Client: The target is 6-carboxy-5,6,7,8-tetrahydropterin synthase from Acidobacteriota.

Target sequence: MKGALKIELGRRYRFAASHRLHSPHLSEDENYRVFGKCNNPHGHGHNYVLEVSFSGGIDPATGMIANLSDLDAFVQRQVLEEFDHRSLNEDVAAFRGKVPTTENLCMEIFRRLKTFHHAKLERIRIEETGKNSFEYAGDHLEESPT

Starting binder: DEEEEEVEEYEDFLAKLGKKSLKNTKDPDDVFLYVYFDVDDKDFVIKYEASDDDDDDEGRARIILLRR

Predicted structure:
């Protein structure tokens, strides 16, 4: 077993949330033109898939990548408790000043989860539909930490 | 071919690690693993994830990407 360059463990989570894509900086006509059907004032829901990927060492005592169960508890507290079965616009304070696009959702989740101390968060992927997803890996400057 | 043997060793390693990881979760569809390694200046990524047919937590490691 030669040294691997990197080993990543990914976890997949699911939550249901509703949203409306609307910017207070745009007129009503501009909002409809930019966001189309996603500007529906009654909102609409998605079953989001959240994929979290982190890297870490293998714990010699268990043969496992450390921190897996701690990650689950952390994701539950930082993300799922606030987002699941909620309106992103109405129930999540982070979206009072941001349009809850897939991109902004992904970046907000990354911001929350990068504070996990037990492993390096490599990336977050959010799937809104089978054809609409976004992946965010944060700051590229730490790519060569040596 | 030494390249094929080394790739097979990583596939076996990842499958064993994946089975241990599945024992620590109740939903095997929620766990996937990647190992990144190189052989003869080629970069490889092997992914392990649960099978779609979902027979008793079985998963498969397979090559997803070769990098040159």
């Amino acid at each position: 077993m030669k040294g691997a360059l990197k080993i990543e463990l990914g976890r997949r989570y699911r939550f249901a949330a509703s949203h409306r894509l609307h910017s207070p900086h745009l007129s009503e006509d501009e909002n409809y033109r930019v966001f189309g059907k996603c500007n529906n004032p009654h909102g609409h829901g998605h079953n989001y898939v959240l994929e979290v990927s982190f890297s870490g060492g293998i714990d010699p005592a268990t043969g496992m990548i450390a921190n897996l169960s701690d990650l689950d508890a952390f994701v539950q507290r930082q993300v799922l408790e606030e987002f699941d079965h909620r309106s992103l616009n109405e129930d999540v304070a982070a979206f009072r000043g941001k349009v809850p696009t897939t991109e902004n959702l992904c970046m907000e989740i990354f911001r929350r989860l990068k504070t996990f101390h037990h492993a390096k968060l490599e990336r977050i992927r959010i799937e809104e539909t089978g054809k609409n997803s976004f992946e965010y890996a944060g700051d590229h400057l730490e790519e060569s930490p040596t | 071919d030494e390249e094929e043997e080394e790739v097979e060793e990583y596939e076996d390693f990842l499958a064993k690690l994946g089975k241990k990881s599945l024992k620590n979760t109740k939903d095997p569809d929620d766990v996937f693993l990647y190992v990144y390694f190189d052989v003869d200046d080629k970069d490889f990524v092997i992914k392990y994830e649960a099978s779609d047919d979902d027979d008793d937590d079985e998963g498969r490691a397979r090559i997803i990407l070769l990098r040159r």

Consultant: All structures and binding effects here are computed, and only experiments could confirm them.

Client: What does S21Q do in the binder's first helix?

Consultant: It is expected to enhance affinity greatly. Ser21 only grazes target Met64, whereas the longer glutamine lies against target Leu9 and Met64 and hydrogen-bonds to the backbone of Ile65 and Ala66. Its extra reach probably explains the gain. This design becomes the reference.

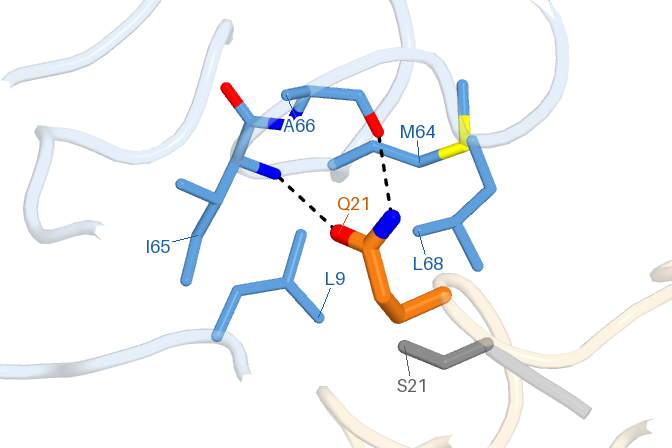
S21Q is shown with the old side chain gray, the new one orange, and target Leu9, Met64, Ile65 and Ala66 blue. The close-ups each come from a single predicted structure, whose polar contacts are dashed; the discussion ignores those that don't recur across predictions.

Client: And Y10L/Y34R?

Consultant: That design scores below the reference. In the helix, Leu10 keeps tyrosine's contact with target Met1 but loses Leu5 and the hydrogen bond to the Lys2 backbone. In the binder's first strand, Arg34 gives up packing against target Glu8 and sits near Arg123. Either edit could be responsible.

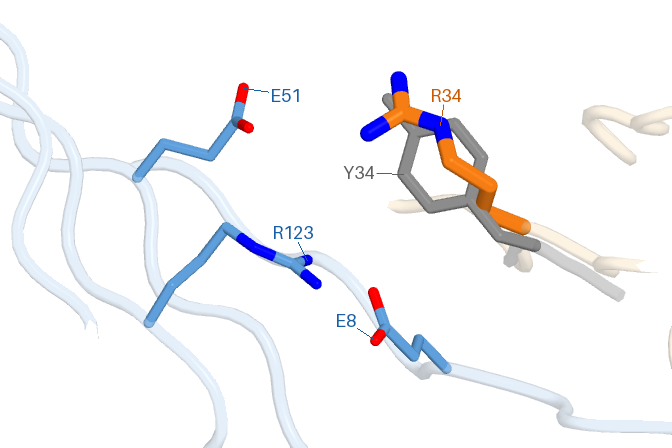
Y34R is shown with target Glu8, Glu51 and Arg123.

Client: What about Y34R alone?

Consultant: It is expected to reduce affinity. The backbone hydrogen bond with target Glu8 survives, so the likely costs are the lost ring packing and a positive charge beside target Arg123.

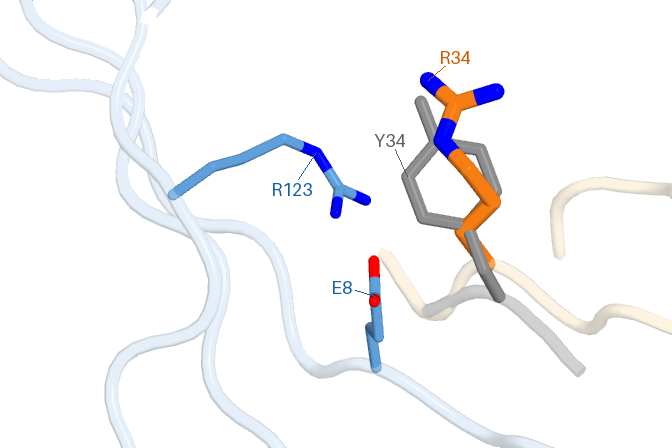
Y34R appears beside target Glu8 and Arg123.

Client: How does D30E fare, in the loop before that strand?

Consultant: It scores about level with the reference, so Asp30 stays. Both acids form salt bridges with target Arg12 and Arg14 and pair with the Arg12 backbone. The added length seems to offer nothing.

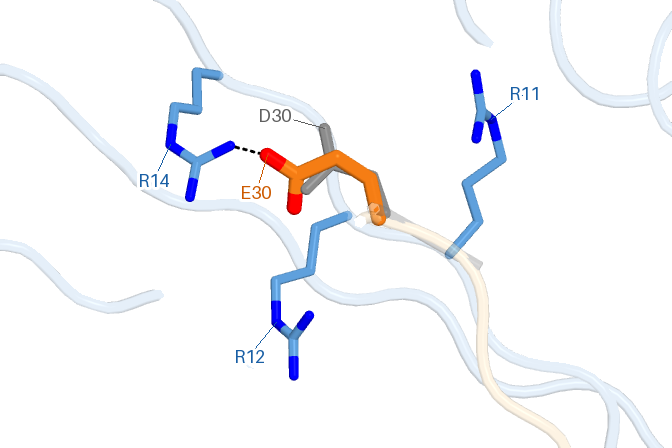
D30E is drawn with target Arg11, Arg12 and Arg14.

Client: What happens with K26R/F37Y?

Consultant: This is expected to be a much weaker binder. In the reference, the binder's loop residue Lys26 makes a backbone hydrogen bond to target Arg11, and its strand residue Phe37 just brushes target Ala4. The edited binder cannot be placed reliably, and those modest contacts don't explain why.

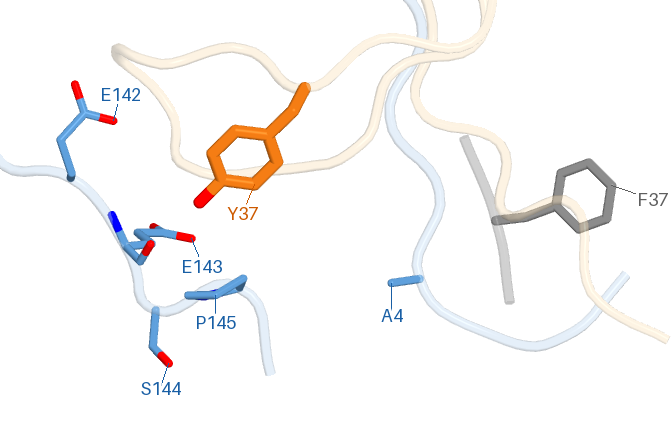
F37Y is overlaid on the earlier pose, with target Ala4 and Glu142 to Pro145.

Client: And F32T, in the first strand?

Consultant: It scores far below the reference. Phe32 pairs with the backbone of target Gly10 and spreads over Gly10, Arg11 and Arg12. With threonine, no dependable binding arrangement emerges. Glycine's lack of a side chain probably leaves room that a broad ring covers and threonine cannot.

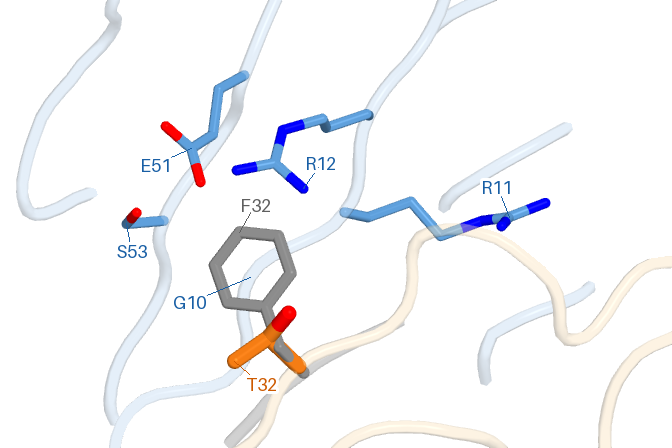
F32T is shown with target Gly10, Arg11, Arg12 and Glu51.

Client: What about L33N next door?

Consultant: A large reduction in affinity is expected. Leu33 rests against target Leu9, while the asparagine design has no convincing placement. A polar amide is presumably a poor partner for that hydrophobic side chain.

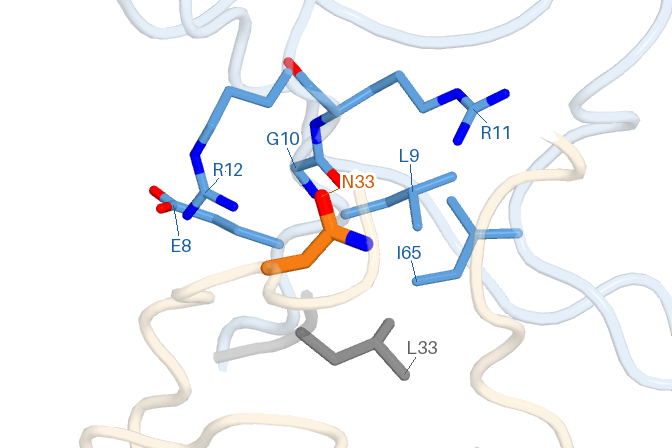
L33N is laid onto the earlier pose, with target Leu9, Arg11 and Ile65.

Client: How does Y10L/K26E compare?

Consultant: It is expected to be a weaker binder. Neither new residue holds a steady contact, so the interactions of Tyr10 with target Met1, Lys2 and Leu5 vanish, as does the bond from Lys26 to target Arg11. Binder Asp30 also loses its salt bridge to target Arg12. The edits' effects can't be separated.

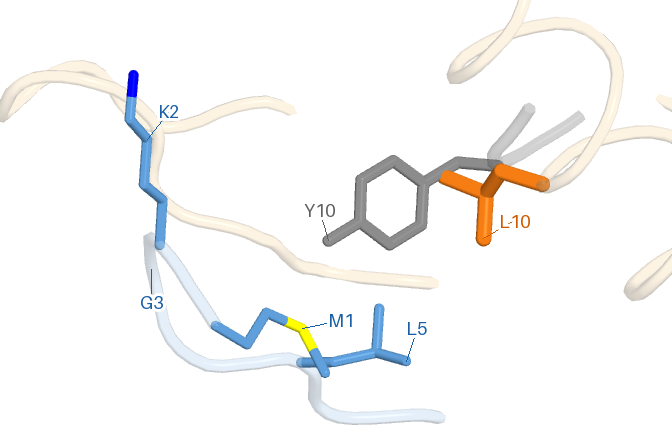
Y10L appears with target Met1, Lys2 and Leu5.

Client: And Y36R, farther along the strand?

Consultant: It scores below the reference. Tyr36 lies against target Lys6 and Glu8 and hydrogen-bonds to Glu8 and Arg123. Arginine keeps the backbone pairing with Lys6 and gains a salt bridge to Glu8, but lost packing and repulsion from Arg123 apparently outweigh that.

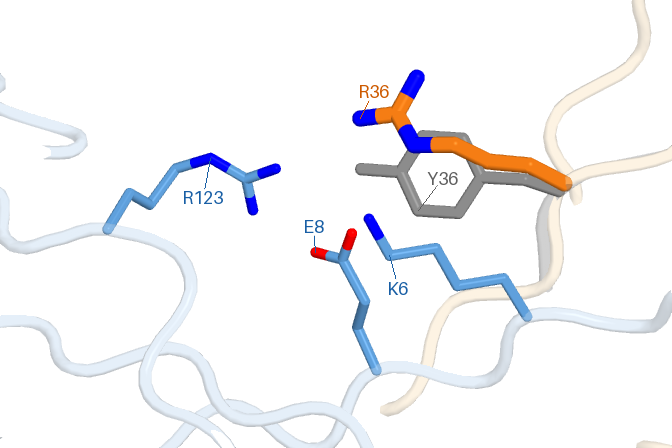
Y36R is drawn with target Lys6, Glu8 and Arg123.

Client: What does Y10M/Q21Y do?

Consultant: It is expected to enhance affinity. Tyr21 keeps glutamine's contacts with target Leu9, Met64, Ile65 and Ala66 and adds Leu68; a ring tipped with a hydroxyl plausibly suits this mix of hydrophobic side chains and available backbone. Met10 touches target Met1 and Ala4, giving up Leu5 and the Lys2 bond. Neither edit can take sole credit, and both enter the new reference.

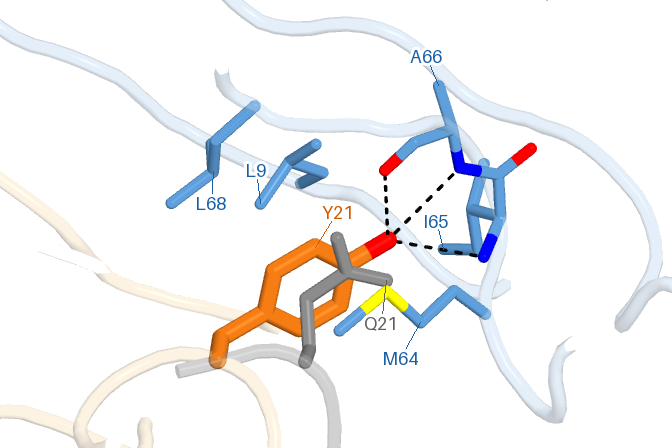
Q21Y is shown with target Leu9, Met64, Ile65, Ala66 and Leu68.

Client: What about F13V/Y21W?

Consultant: That design scores far below the new reference and finds no reliable position on the target. In the helix, valine may be too short to replace Phe13 against target Met1 and Ile7, while tryptophan is bulkier than Tyr21 and lacks its hydroxyl. Either could be the cause.

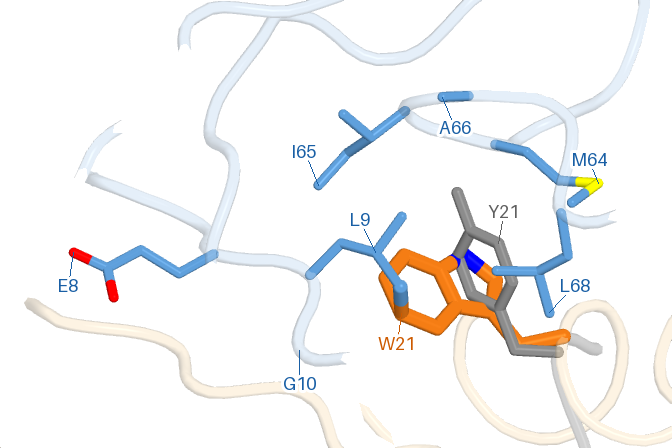
Y21W appears among target Leu9, Met64, Ile65, Ala66 and Leu68.

Client: And T25I/F32I?

Consultant: The pair is expected to reduce affinity sharply. In the binder's loop, Ile25 still touches target Leu68 but cannot make threonine's hydrogen bond to Arg11. Ile32 keeps target Gly10 and Arg12 but loses the ring's contacts with Arg11 and Glu51. Both losses may contribute.

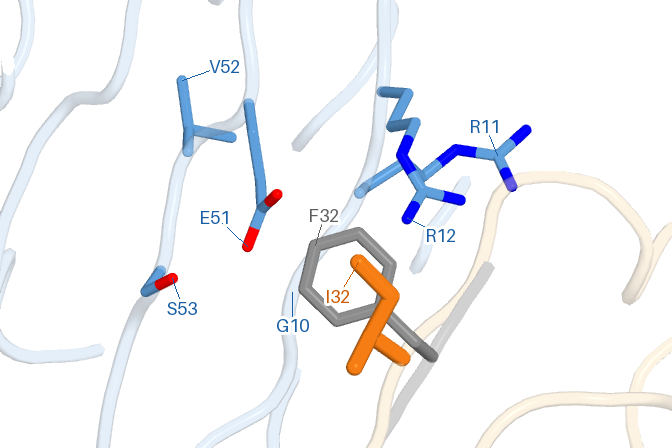
F32I is drawn with target Gly10, Arg11, Arg12 and Glu51.

Client: How does Y21Q/Y34R fare?

Consultant: It is expected to be a much weaker binder. Returning to glutamine removes position 21's contact with target Leu68, and Arg34 again trades packing against target Glu8 for a place near Arg123. Binder Phe13 also loses target Met1 and Ile7.

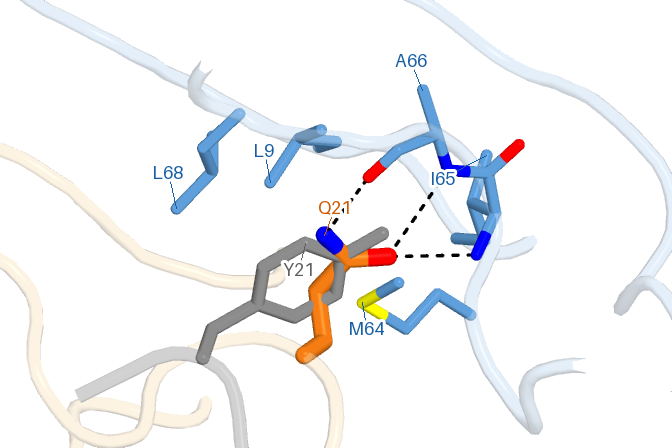
Y21Q is shown with target Leu9, Met64 and Leu68.

Client: What happens with F32I/Y34R?

Consultant: It scores far below the reference. Both backbone hydrogen bonds persist, but Ile32 loses target Arg11. Arg34 gains a salt bridge to target Glu51, yet loses the Glu8 packing and sits close to Arg123. Backbone pairing seems insufficient to make up for the two rings.

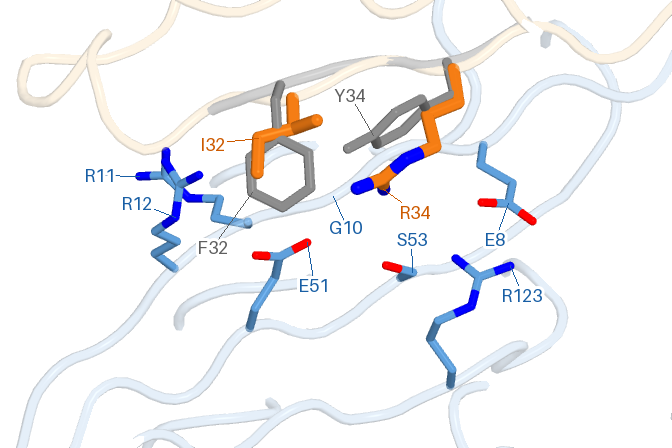
F32I/Y34R appears with target Glu8, Gly10, Arg11, Glu51 and Arg123.

Client: And D30G?

Consultant: Expected affinity is essentially unchanged, and the reference stays. Glycine loses the salt bridges to target Arg12 and Arg14, but keeps the backbone pairing with Arg12 and adds a backbone hydrogen bond to Arg11. Together with D30E, this suggests the backbone matters more here than the side chain.

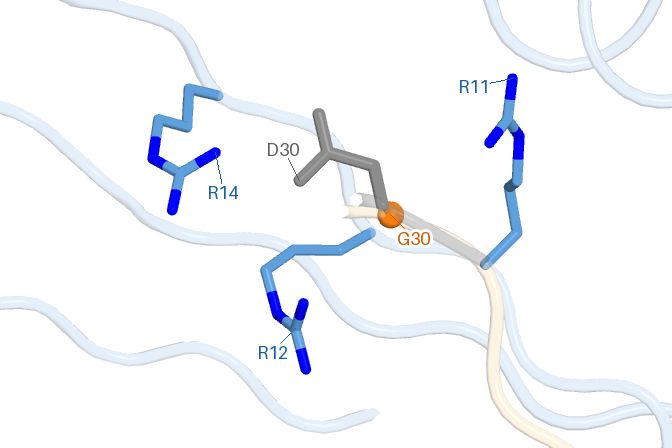
D30G is drawn with target Arg11, Arg12 and Arg14.

Client: What does Y34R alone do on this reference?

Consultant: It is expected to reduce affinity greatly. Arg34 forms the salt bridge with target Glu51, but that apparently cannot offset the lost Glu8 packing and the nearby Arg123. This edit could therefore account for much of the drop with Y21Q/Y34R and F32I/Y34R.

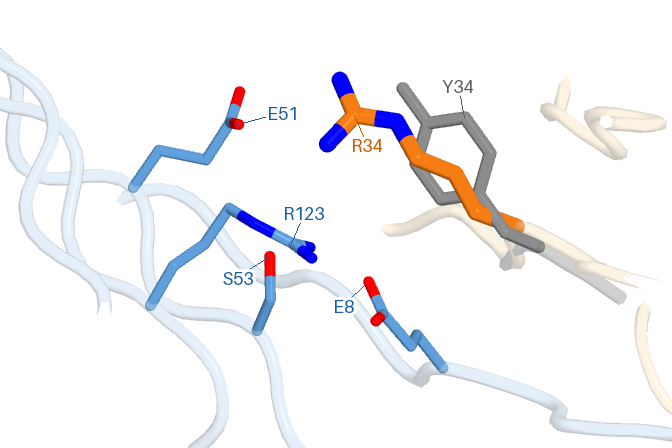
Y34R is shown with target Glu8, Glu51, Ser53 and Arg123.

Client: Which design is best overall?

Consultant: The one carrying Y10M/S21Y relative to the start, and it is expected to be a far stronger binder than that starting design.

Final sequence: DEEEEEVEEMEDFLAKLGKKYLKNTKDPDDVFLYVYFDVDDKDFVIKYEASDDDDDDEGRARIILLRR

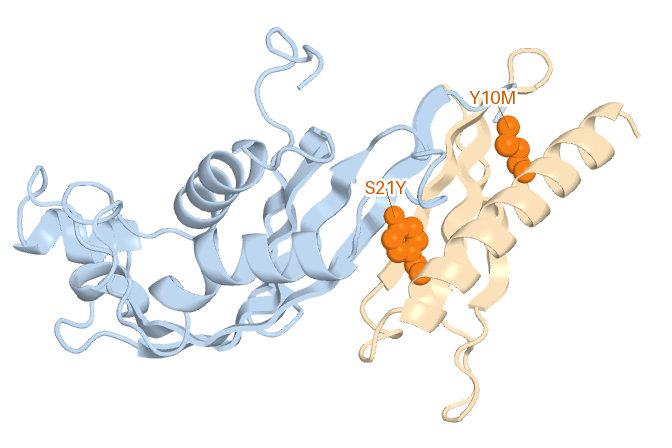
The final complex has the target pale blue, the binder pale orange, and the Y10M/S21Y side chains as orange spheres.

Client: So what does this target want from a binder?

Consultant: The predictions favor a strand that pairs with the target backbone from Leu5 to Gly10, with aromatic rings at binder positions 32, 34 and 36 and a hydrophobic Leu33 against target Leu9. In the helix, they favor a residue at 21 that reaches target Leu9 and Met64 while hydrogen-bonding to the Ile65 and Ala66 backbone. Glutamine does this, and tyrosine, paired with Met10, scores higher still. Binder Phe13 and Thr25 look worth keeping, though neither is edited alone, while position 30 tolerates glutamate or glycine.

They disfavor small polar residues at 32 or 33, and arginine at 34 or 36, where the target's glutamates look inviting but its Arg123 lies close by.